The target is a DUF2508 domain-containing protein from Bacillota, possibly a single domain of it: MDRPKSYYKEKTYRILEYVDILSNKIKGRKKTEEEKMMENLKRAHEEWKNKEIYFQWVTDPDLVDHAIYELEASKIKYIYLLKKVRERNIR

The starting binder is a nanobody, numbered sequentially along the chain shown: DVQLQASGGGSVQAGGSLRLSCVASQNISGIIAMGWYRQVPGSQRERVALIYSSLISYAGSVEGRFTISRDNAKNSIYLQMNNLKPEDSAVYYCRAYAWGPYWGQGTQVTVSS

This is the structural model for those sequences.
């Protein structure tokens, strides 16, 4: 890590690390990982909201239990992915 | 397991109203979903109304006539049934959906050098 206090702070370090990554050296790998995380988060959110609709409108009595557990599972997955994004401070 | 006690049934003329109550043995705010099913002899139980957090699901045949509600302070859910019809005659059951980490009590292992 570079040392200087005037330039290095925890938030500034994260921003500068991302800028360095985007400057061509390992840009593709880390940018791709962050992009994949954001895509997974968005997809999980969409799935969760789709399962809310499924629960609200399910008509087949044999699928009611399935709709409830699918809804809870998708919510938990979204919360997990949101936590992982926040831990990496990705925007 | 959650123990549930339903009450409030009875006889009423068509067009009338009834309110069902269901009291849970434990805090219902930690349960995934709760609600009401009904069964006519010779048929499977069918969903009437379910509540998941703030989301509610009704059977199409009761939408607009029945209202499910939840009172966490009383560990209770309710079903307000208005404009009742003969086809609503059934045995009504309350149900809770729960999962959670179930842990045993644990047993101590101590290793001495």
């Amino acid at each position: 890590m570079d040392r200087p206090k005037s330039y290095y702070k925890e938030k500034t370090y994260r921003i500068l690390e991302y800028v360095d990554i985007l400057s061509n050296k390992i840009k593709g790998r880390k940018k791709t990982e962050e992009e994949k995380m954001m895509e997974n988060l968005k997809r999980a959110h969409e799935e969760w909201k789709n399962k809310e609709i499924y629960f609200q409108w399910v008509t087949d009595p044999d699928l009611v239990d399935h709709a409830i557990y699918e809804l809870e599972a998708s919510k938990i997955k979204y919360i997990y992915l949101l936590k992982k994004v926040r831990e990496r401070n990705i925007r | 397991d959650v123990q549930l006690q339903a009450s409030g049934g009875g006889s009423v003329q068509a067009g009338g109203s009834l309110r069902l109550s269901c009291v849970a043995s434990q805090n219902i705010s930690g349960i995934i979903a709760m609600g009401w099913y009904r069964q006519v002899p010779g048929s499977q139980r069918e969903r009437v109304a379910l509540i998941y957090s703030s989301l509610i699901s009704y059977a199409g045949s009761v939408e607009g006539r029945f209202t499910i509600s939840r009172d966490n302070a009383k560990n209770s859910i309710y079903l307000q049934m208005n404009n009742l019809k003969p086809e609503d005659s059934a045995v009504y059951y309350c149900r809770a959906y729960a999962w959670g980490p179930y842990w045993g009590q644990g047993t101590q292992v101590t290793v001495s050098s």

The site is mostly helical. It offers the hydrophobic side chains of target F55, V64, I68, Y69 and L71 among the acidic E52, D65 and E72, along with a loop containing V58. Every structure and outcome here is a prediction, and none rests on a binding measurement. Each design makes substitutions in the parent sequence, the best binder so far, and is compared with it.

## Position 55

What does L55->G do to a CDR2 leucine that lies against target E52, F55 and Q56?

The design is expected to be a much weaker binder, and it cannot be placed reliably on the target. Glycine probably leaves target F55 less covered and loosens the loop.

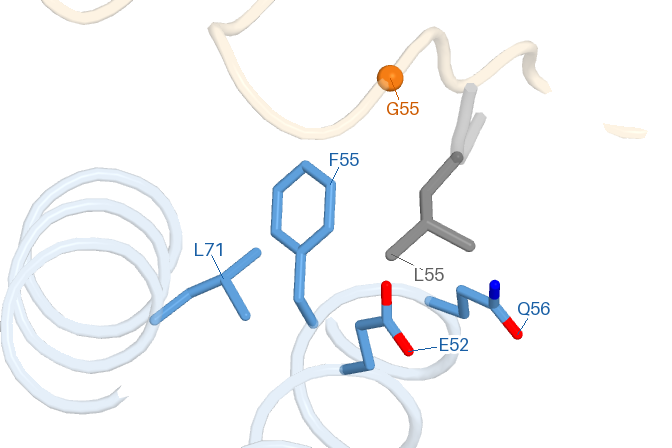
L55->G is shown with the old side chain in gray, the new residue in orange and target E52, F55, Q56 and L71 in blue. In every panel, a dashed line is a polar contact in that particular model; the text follows the consensus of the predictions, so the two can differ.

## Position 50

CDR2 residue L50 also touches target F55, so what follows from L50->Y?

A weaker binder is expected. No dependable placement emerges, but the larger ring may crowd this spot.

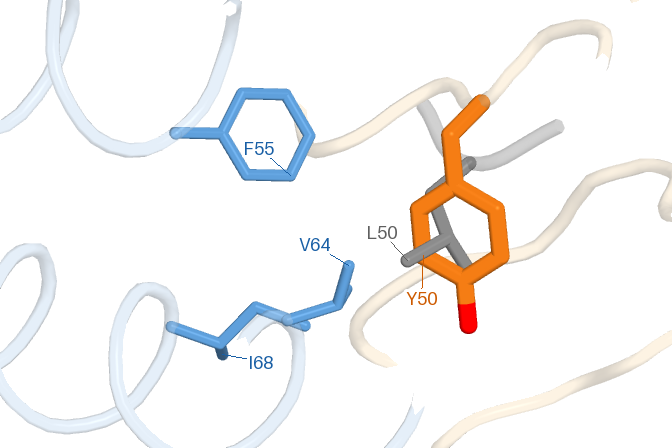
L50->Y is shown beside target F55, V64 and I68.

## Positions 52 and 95

How does Y52->V fare with R95->G? In CDR2, Y52 touches target F55 and L71 and hydrogen-bonds to E72, while R95 in CDR3 forms a salt bridge with target D65.

The pair is expected to make a much weaker binder, with an uncertain bound structure. Neither new residue can supply the old polar interaction, so both may contribute.

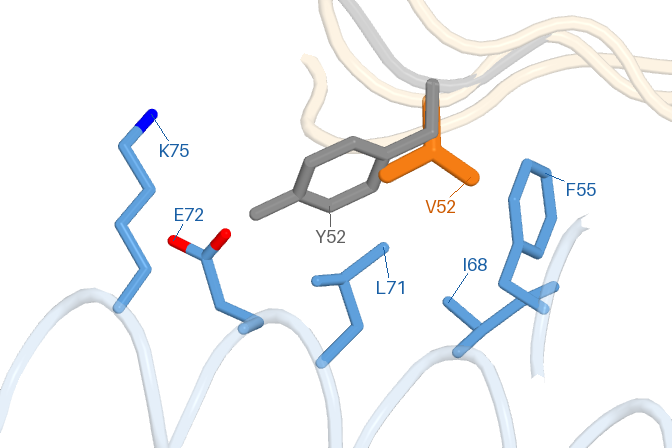
Y52->V is laid onto the parent's pose among target F55, I68, L71, E72 and K75.

## Positions 50 and 99

What about L50->W, next to target F55, together with W99->Y, where the CDR3 tryptophan rests on target Y69, E72 and I76?

This is expected to be a weaker binder. Its contacts are unresolved, though bulk at position 50 is again a plausible cause.

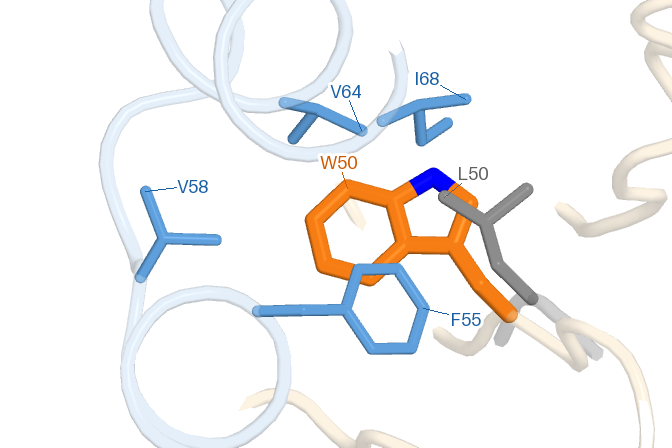
L50->W appears with target F55, V58, V64 and I68.

## Positions 57 and 97

What comes of S57->K and Y97->W? In CDR2, S57 hydrogen-bonds to the backbone of target F55 and Q56. In CDR3, Y97 hydrogen-bonds to target D65 and lies against I68 and Y69.

The design is expected to be a stronger binder and becomes the parent sequence. K57 extends the backbone bonding to target V58, while binder R47 loses its own bond there. W97 keeps the D65 bond and the I68 and Y69 contacts, and binder G100 gains a backbone bond to Y69. Either lysine's reach or the broader ring could be responsible.

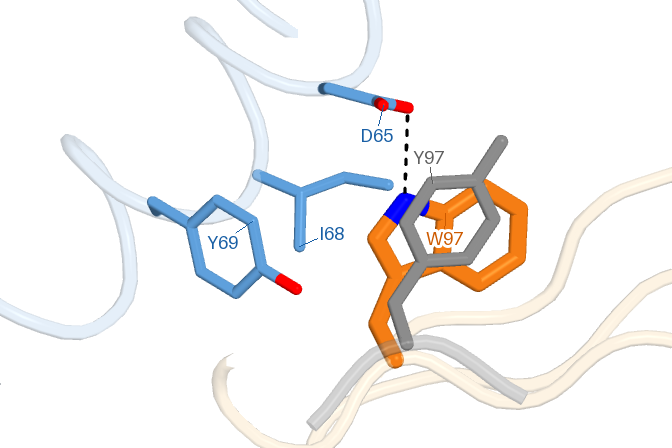
Y97->W is shown near target D65, I68 and Y69, with the old binder laid onto the new pose.

## Position 98

CDR3 residue A98 only grazes target Y69, so what does A98->L change?

The expectation is a weaker binder. The backbone of L98 bonds to Y69 as that of binder G100 lets go, and W99 regains a contact with target I76. The loop seems to shift, but these contacts do not clearly explain the decline.

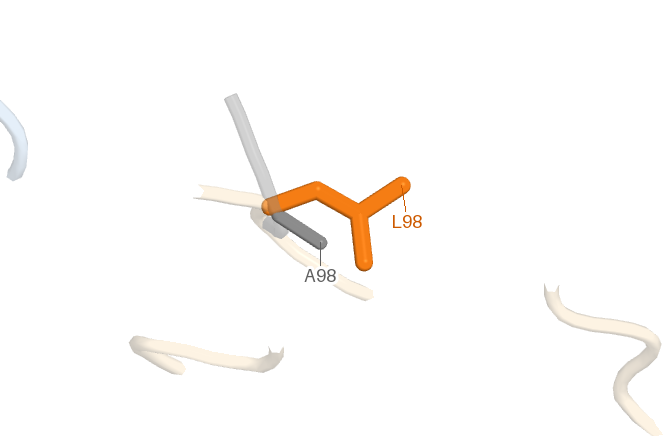
A98->L is shown with no target residue close enough to draw.

## Positions 50 and 56

What happens when L50->Y comes with I56->T? In CDR2, L50 now touches target F55 and I68, while I56 just brushes target Q56.

A much weaker binder is expected, and no trustworthy complex emerges. This fits crowding at position 50, although threonine may add a cost.

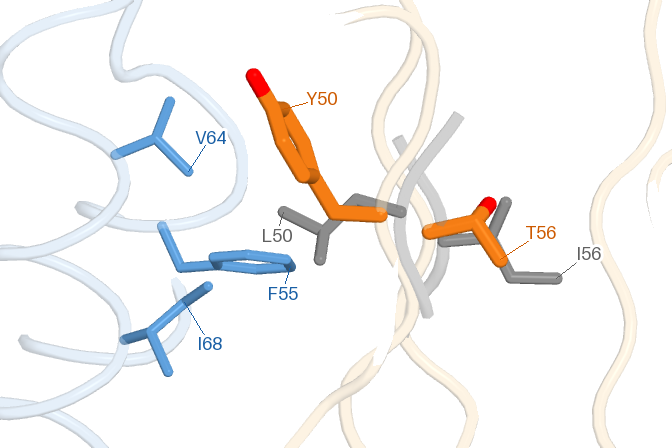
L50->Y and I56->T appear with target F55, V64 and I68.

## Position 99

What is the effect of W99->S, which replaces a ring lying against target Y69 and E72?

This design is expected to be a stronger binder, and S99 is carried forward. Serine only skims Y69 and binder L50 loses touch with target I68, but the backbone of binder A98 gains a hydrogen bond to Y69. A smaller residue may let CDR3 settle better against the helix.

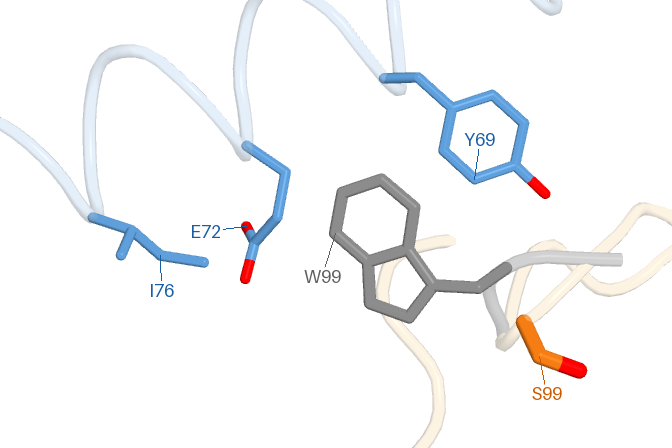
W99->S is shown beside target Y69, E72 and I76.

## Positions 30, 57 and 100

How do G30->S, K57->A and G100->R perform together? G30 in CDR1 has no lasting target contact, K57 touches target F55 and bonds to the Q56 and V58 backbone, and the G100 backbone bonds to target Y69.

They are expected to give a stronger binder, and all three enter the parent sequence. S30 still lacks a lasting contact, A57 rests on F55 and Q56, and R100 keeps the backbone bond. Binder R47 regains its bond to target V58, framework Q44 meets target P61, and W97 reaches target V64. Alanine may make room for R47, but no substitution is isolated here.

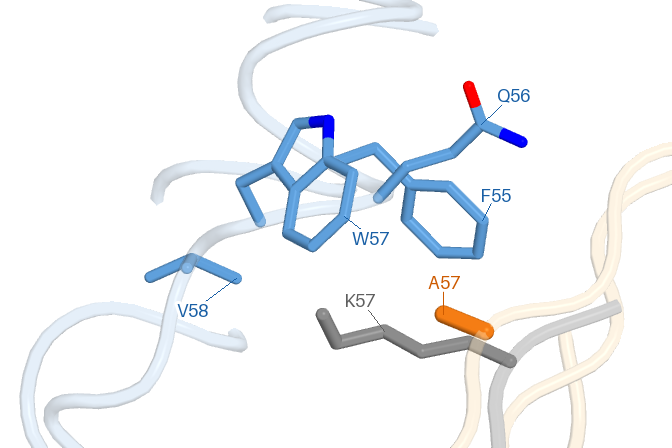
K57->A appears with target F55, Q56, W57 and V58.

## Positions 95 and 101

What do R95->H and P101->W do in CDR3, where R95 pairs with target D65 and P101 touches D65 and Y69?

The result is expected to be a much weaker binder, with no reliable placement. Histidine, short and mostly neutral, probably forfeits the salt bridge, and tryptophan may distort the loop.

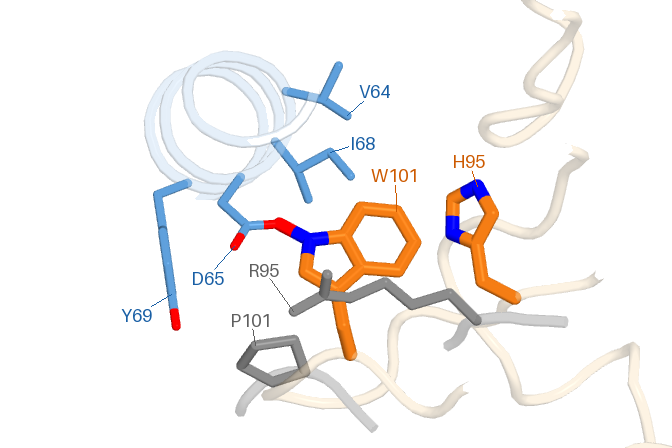
P101->W and R95->H are shown near target V64, D65, I68 and Y69.

## Positions 52, 95 and 98

What if Y52->M, R95->H and A98->V are combined? The old residues supply the hydrogen bond to target E72, the salt bridge to D65 and a backbone bond to Y69, respectively.

A much weaker binder is expected. M52 touches target F55, I68, L71 and E72 without the hydrogen bond, H95 hardly reaches D65, and V98 retains the backbone bond. The missing polar interactions are the likeliest cause.

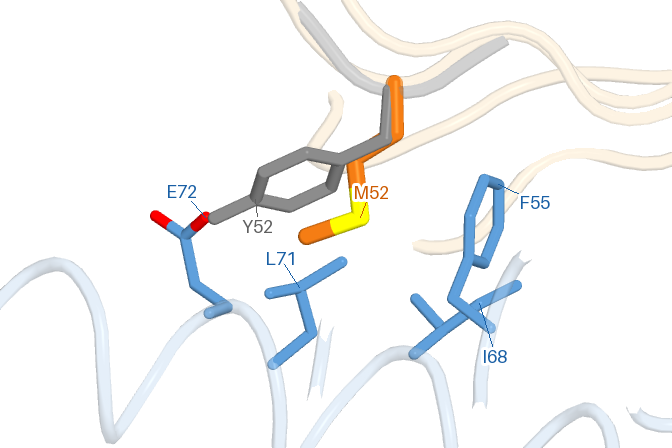
Y52->M is shown with target F55, I68, L71 and E72, the old binder laid onto the new pose.

## Positions 50, 55 and 57

How does CDR2 respond to L50->Q, L55->I and A57->V? All three old residues touch target F55, with L55 also meeting target E52 and A57 meeting target Q56.

This is expected to be a weaker binder. Those contacts persist and I55 adds Q56, while W97 loses target V64. Side-chain shape or glutamine's polarity may matter, but the contacts explain little.

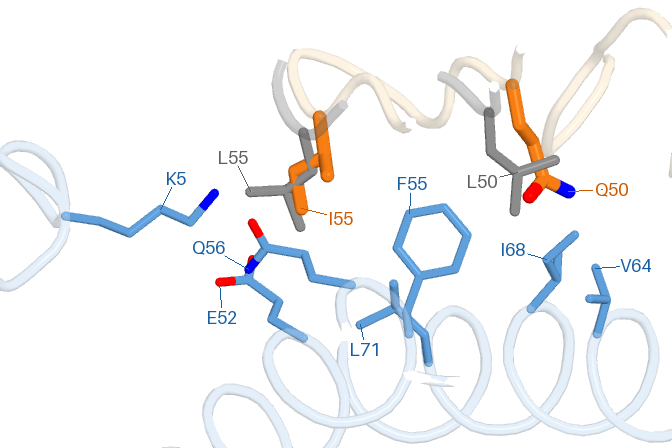
L55->I and L50->Q appear among target residues including E52, F55, Q56 and I68.

## Positions 32 and 97

What results from I32->H and W97->Y? I32 in CDR1 lies against target Y69 and E72, while W97 covers target V64, I68 and Y69 and bonds to D65.

The pair is expected to yield a weaker binder. H32 hydrogen-bonds to E72 but leaves Y69, Y97 keeps the D65 bond but misses V64, and binder P101 parts from D65. The new bond apparently does not repay the lost packing.

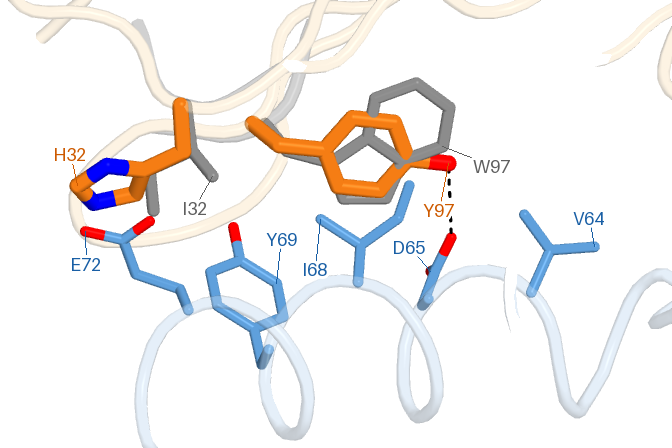
W97->Y and I32->H are shown with target V64, D65, I68, Y69 and E72.

## Positions 95 and 99

What about R95->K, at the salt bridge to target D65, with S99->Y, at the fringe of target Y69?

The design is expected to be a comparable binder, and the parent sequence stays. K95 preserves the bridge and Y99 only brushes Y69, though the R47 bond to target V58 and the P101 contact with D65 lapse. Positive charge seems to be the main need at position 95.

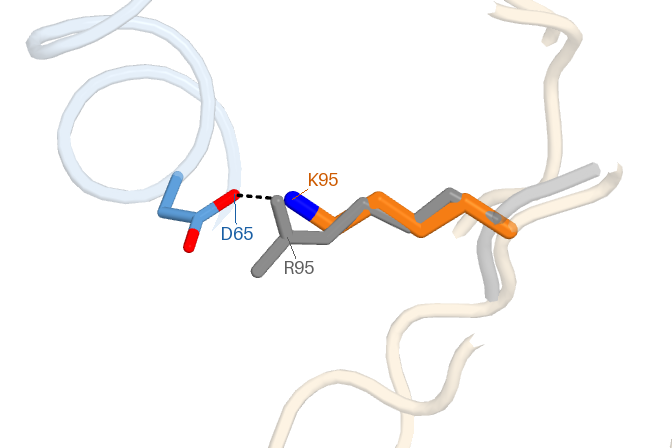
R95->K is shown beside target D65.

## Positions 32 and 52

How do I32->V and Y52->L fare, given that I32 touches target Y69 and E72, and Y52 covers target F55 and L71 while bonding to E72?

The expectation is a much weaker binder. V32 keeps its contacts, while L52 meets target F55, I68 and L71 but not E72. Binder S53 gains bonds to target E72 and K75, yet binder A33, Q44 and A57 lose contacts, suggesting an unfavorable shift across the interface.

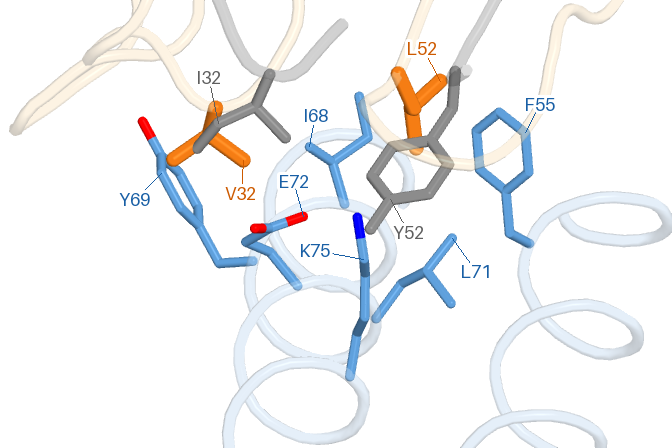
Y52->L and I32->V appear with target F55, I68, Y69, L71, E72 and K75.

## Positions 32, 52 and 100

What follows from I32->L, Y52->W and R100->W? I32 lies on target Y69 and E72, Y52 bonds to E72, and the R100 backbone bonds to Y69.

Together they are expected to make a weaker binder. L32 keeps its contacts, W52 retains the E72 bond and reaches target W48 and K75, and binder R47 and I56 gain bonds to target Q56. W100 loses the Y69 bond, which may outweigh those gains.

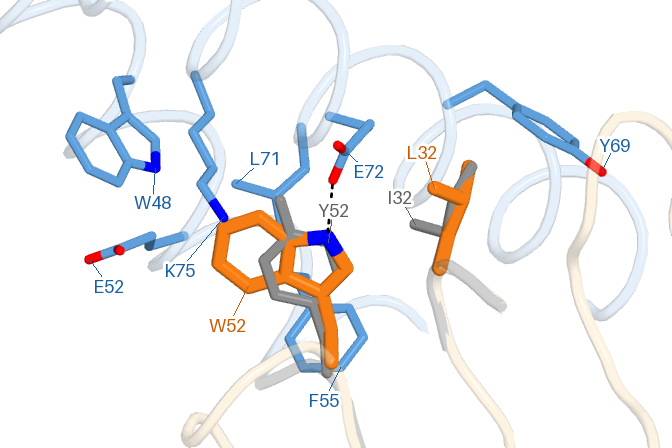
Y52->W and I32->L are shown among target residues including W48, F55, Y69, E72 and K75.

## Position 50

What does L50->T do where leucine meets target F55?

An about equally strong binder is expected, so the parent sequence keeps leucine. T50 still touches F55, and binder R47 comes against target V64. A compact side chain appears sufficient here.

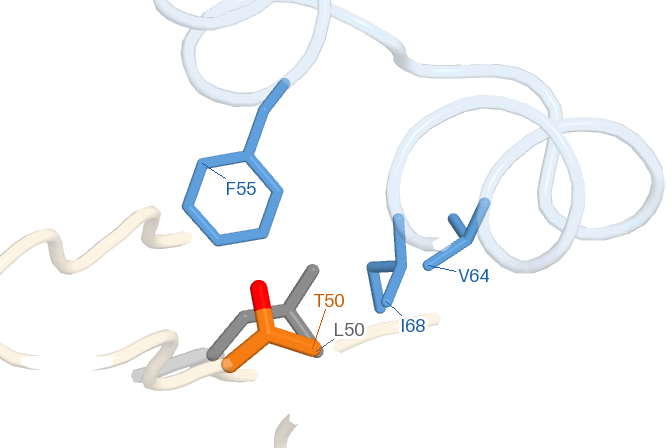
L50->T appears with target F55, V64 and I68.

## Positions 32, 33 and 55

What happens with I32->T, A33->V and L55->Y? In CDR1, I32 touches target Y69 and E72 and A33 sits on target I68, while L55 meets target E52 and F55.

This design is expected to be a much weaker binder, and its position on the target is unclear. The larger residues may clash, or threonine may give up hydrophobic contact.

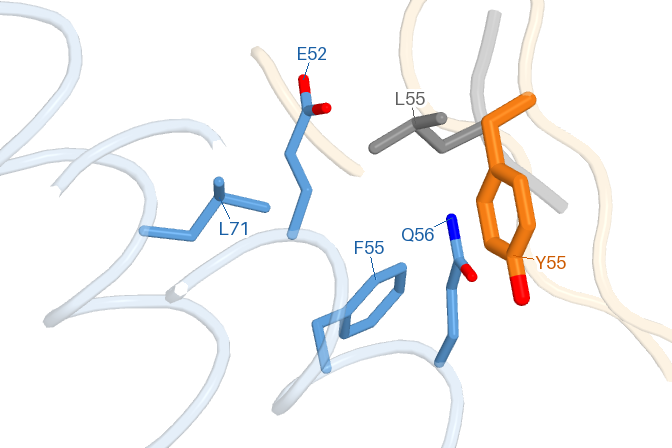
L55->Y is shown near target E52, F55, Q56 and L71.

## Position 52

What does Y52->V do alone, replacing the ring that spans target F55, L71 and E72?

It is expected to give a weaker binder. V52 still touches F55 and L71, but the E72 bond disappears and binder Q44, A57 and W97 lose contacts. Tyrosine's reach and hydroxyl probably help hold the whole binder in place.

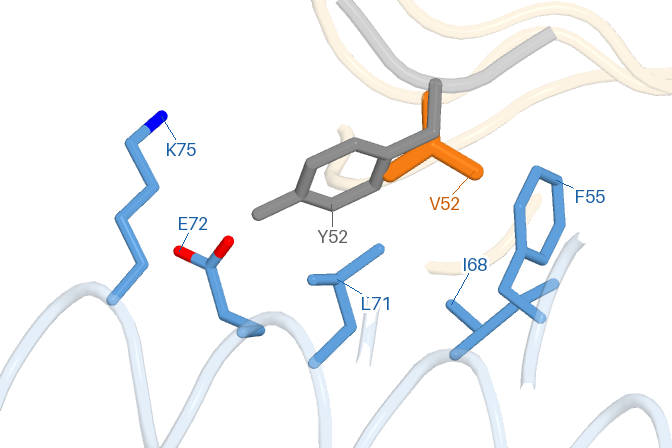
Y52->V appears with target F55, I68, L71, E72 and K75.

## The resulting binder

The best design overall is: DVQLQASGGGSVQAGGSLRLSCVASQNISSIIAMGWYRQVPGSQRERVALIYSSLIAYAGSVEGRFTISRDNAKNSIYLQMNNLKPEDSAVYYCRAWASRPYWGQGTQVTVSS

It carries G30->S, S57->A, Y97->W, W99->S and G100->R. It is expected to be a much stronger binder than the start, though confidence in its modelled interface is moderate.

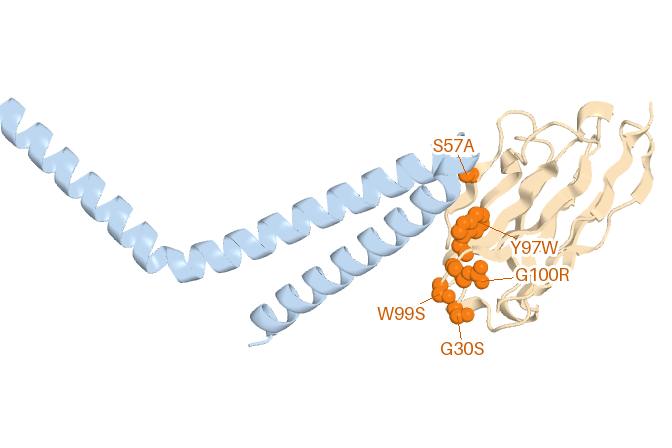
The whole final complex shows the target in pale blue, the binder in pale orange and the side chains that differ from the start as orange spheres.

What does this target want from a binder?

The predictions favor hydrophobic coverage combined with partners for the acidic residues. Binder position 95 suits arginine or lysine opposite target D65, and position 52 suits tyrosine, which covers target F55 and L71 while bonding to E72. Tryptophan at 97 similarly combines packing with a bond to D65, although it is never tested alone.

Around target F55, the predictions favor leucine at binder position 55 and leucine or threonine at 50. The best design also has alanine at 57, and keeps I32 and A33 against target Y69 and I68. In CDR3, serine is preferred to tryptophan at 99, and positions 98 and 100 hold Y69 through their backbone. The changes to avoid are aromatic bulk at 50, glycine at 55, a nonaromatic residue at 52 and loss of the positive charge at 95.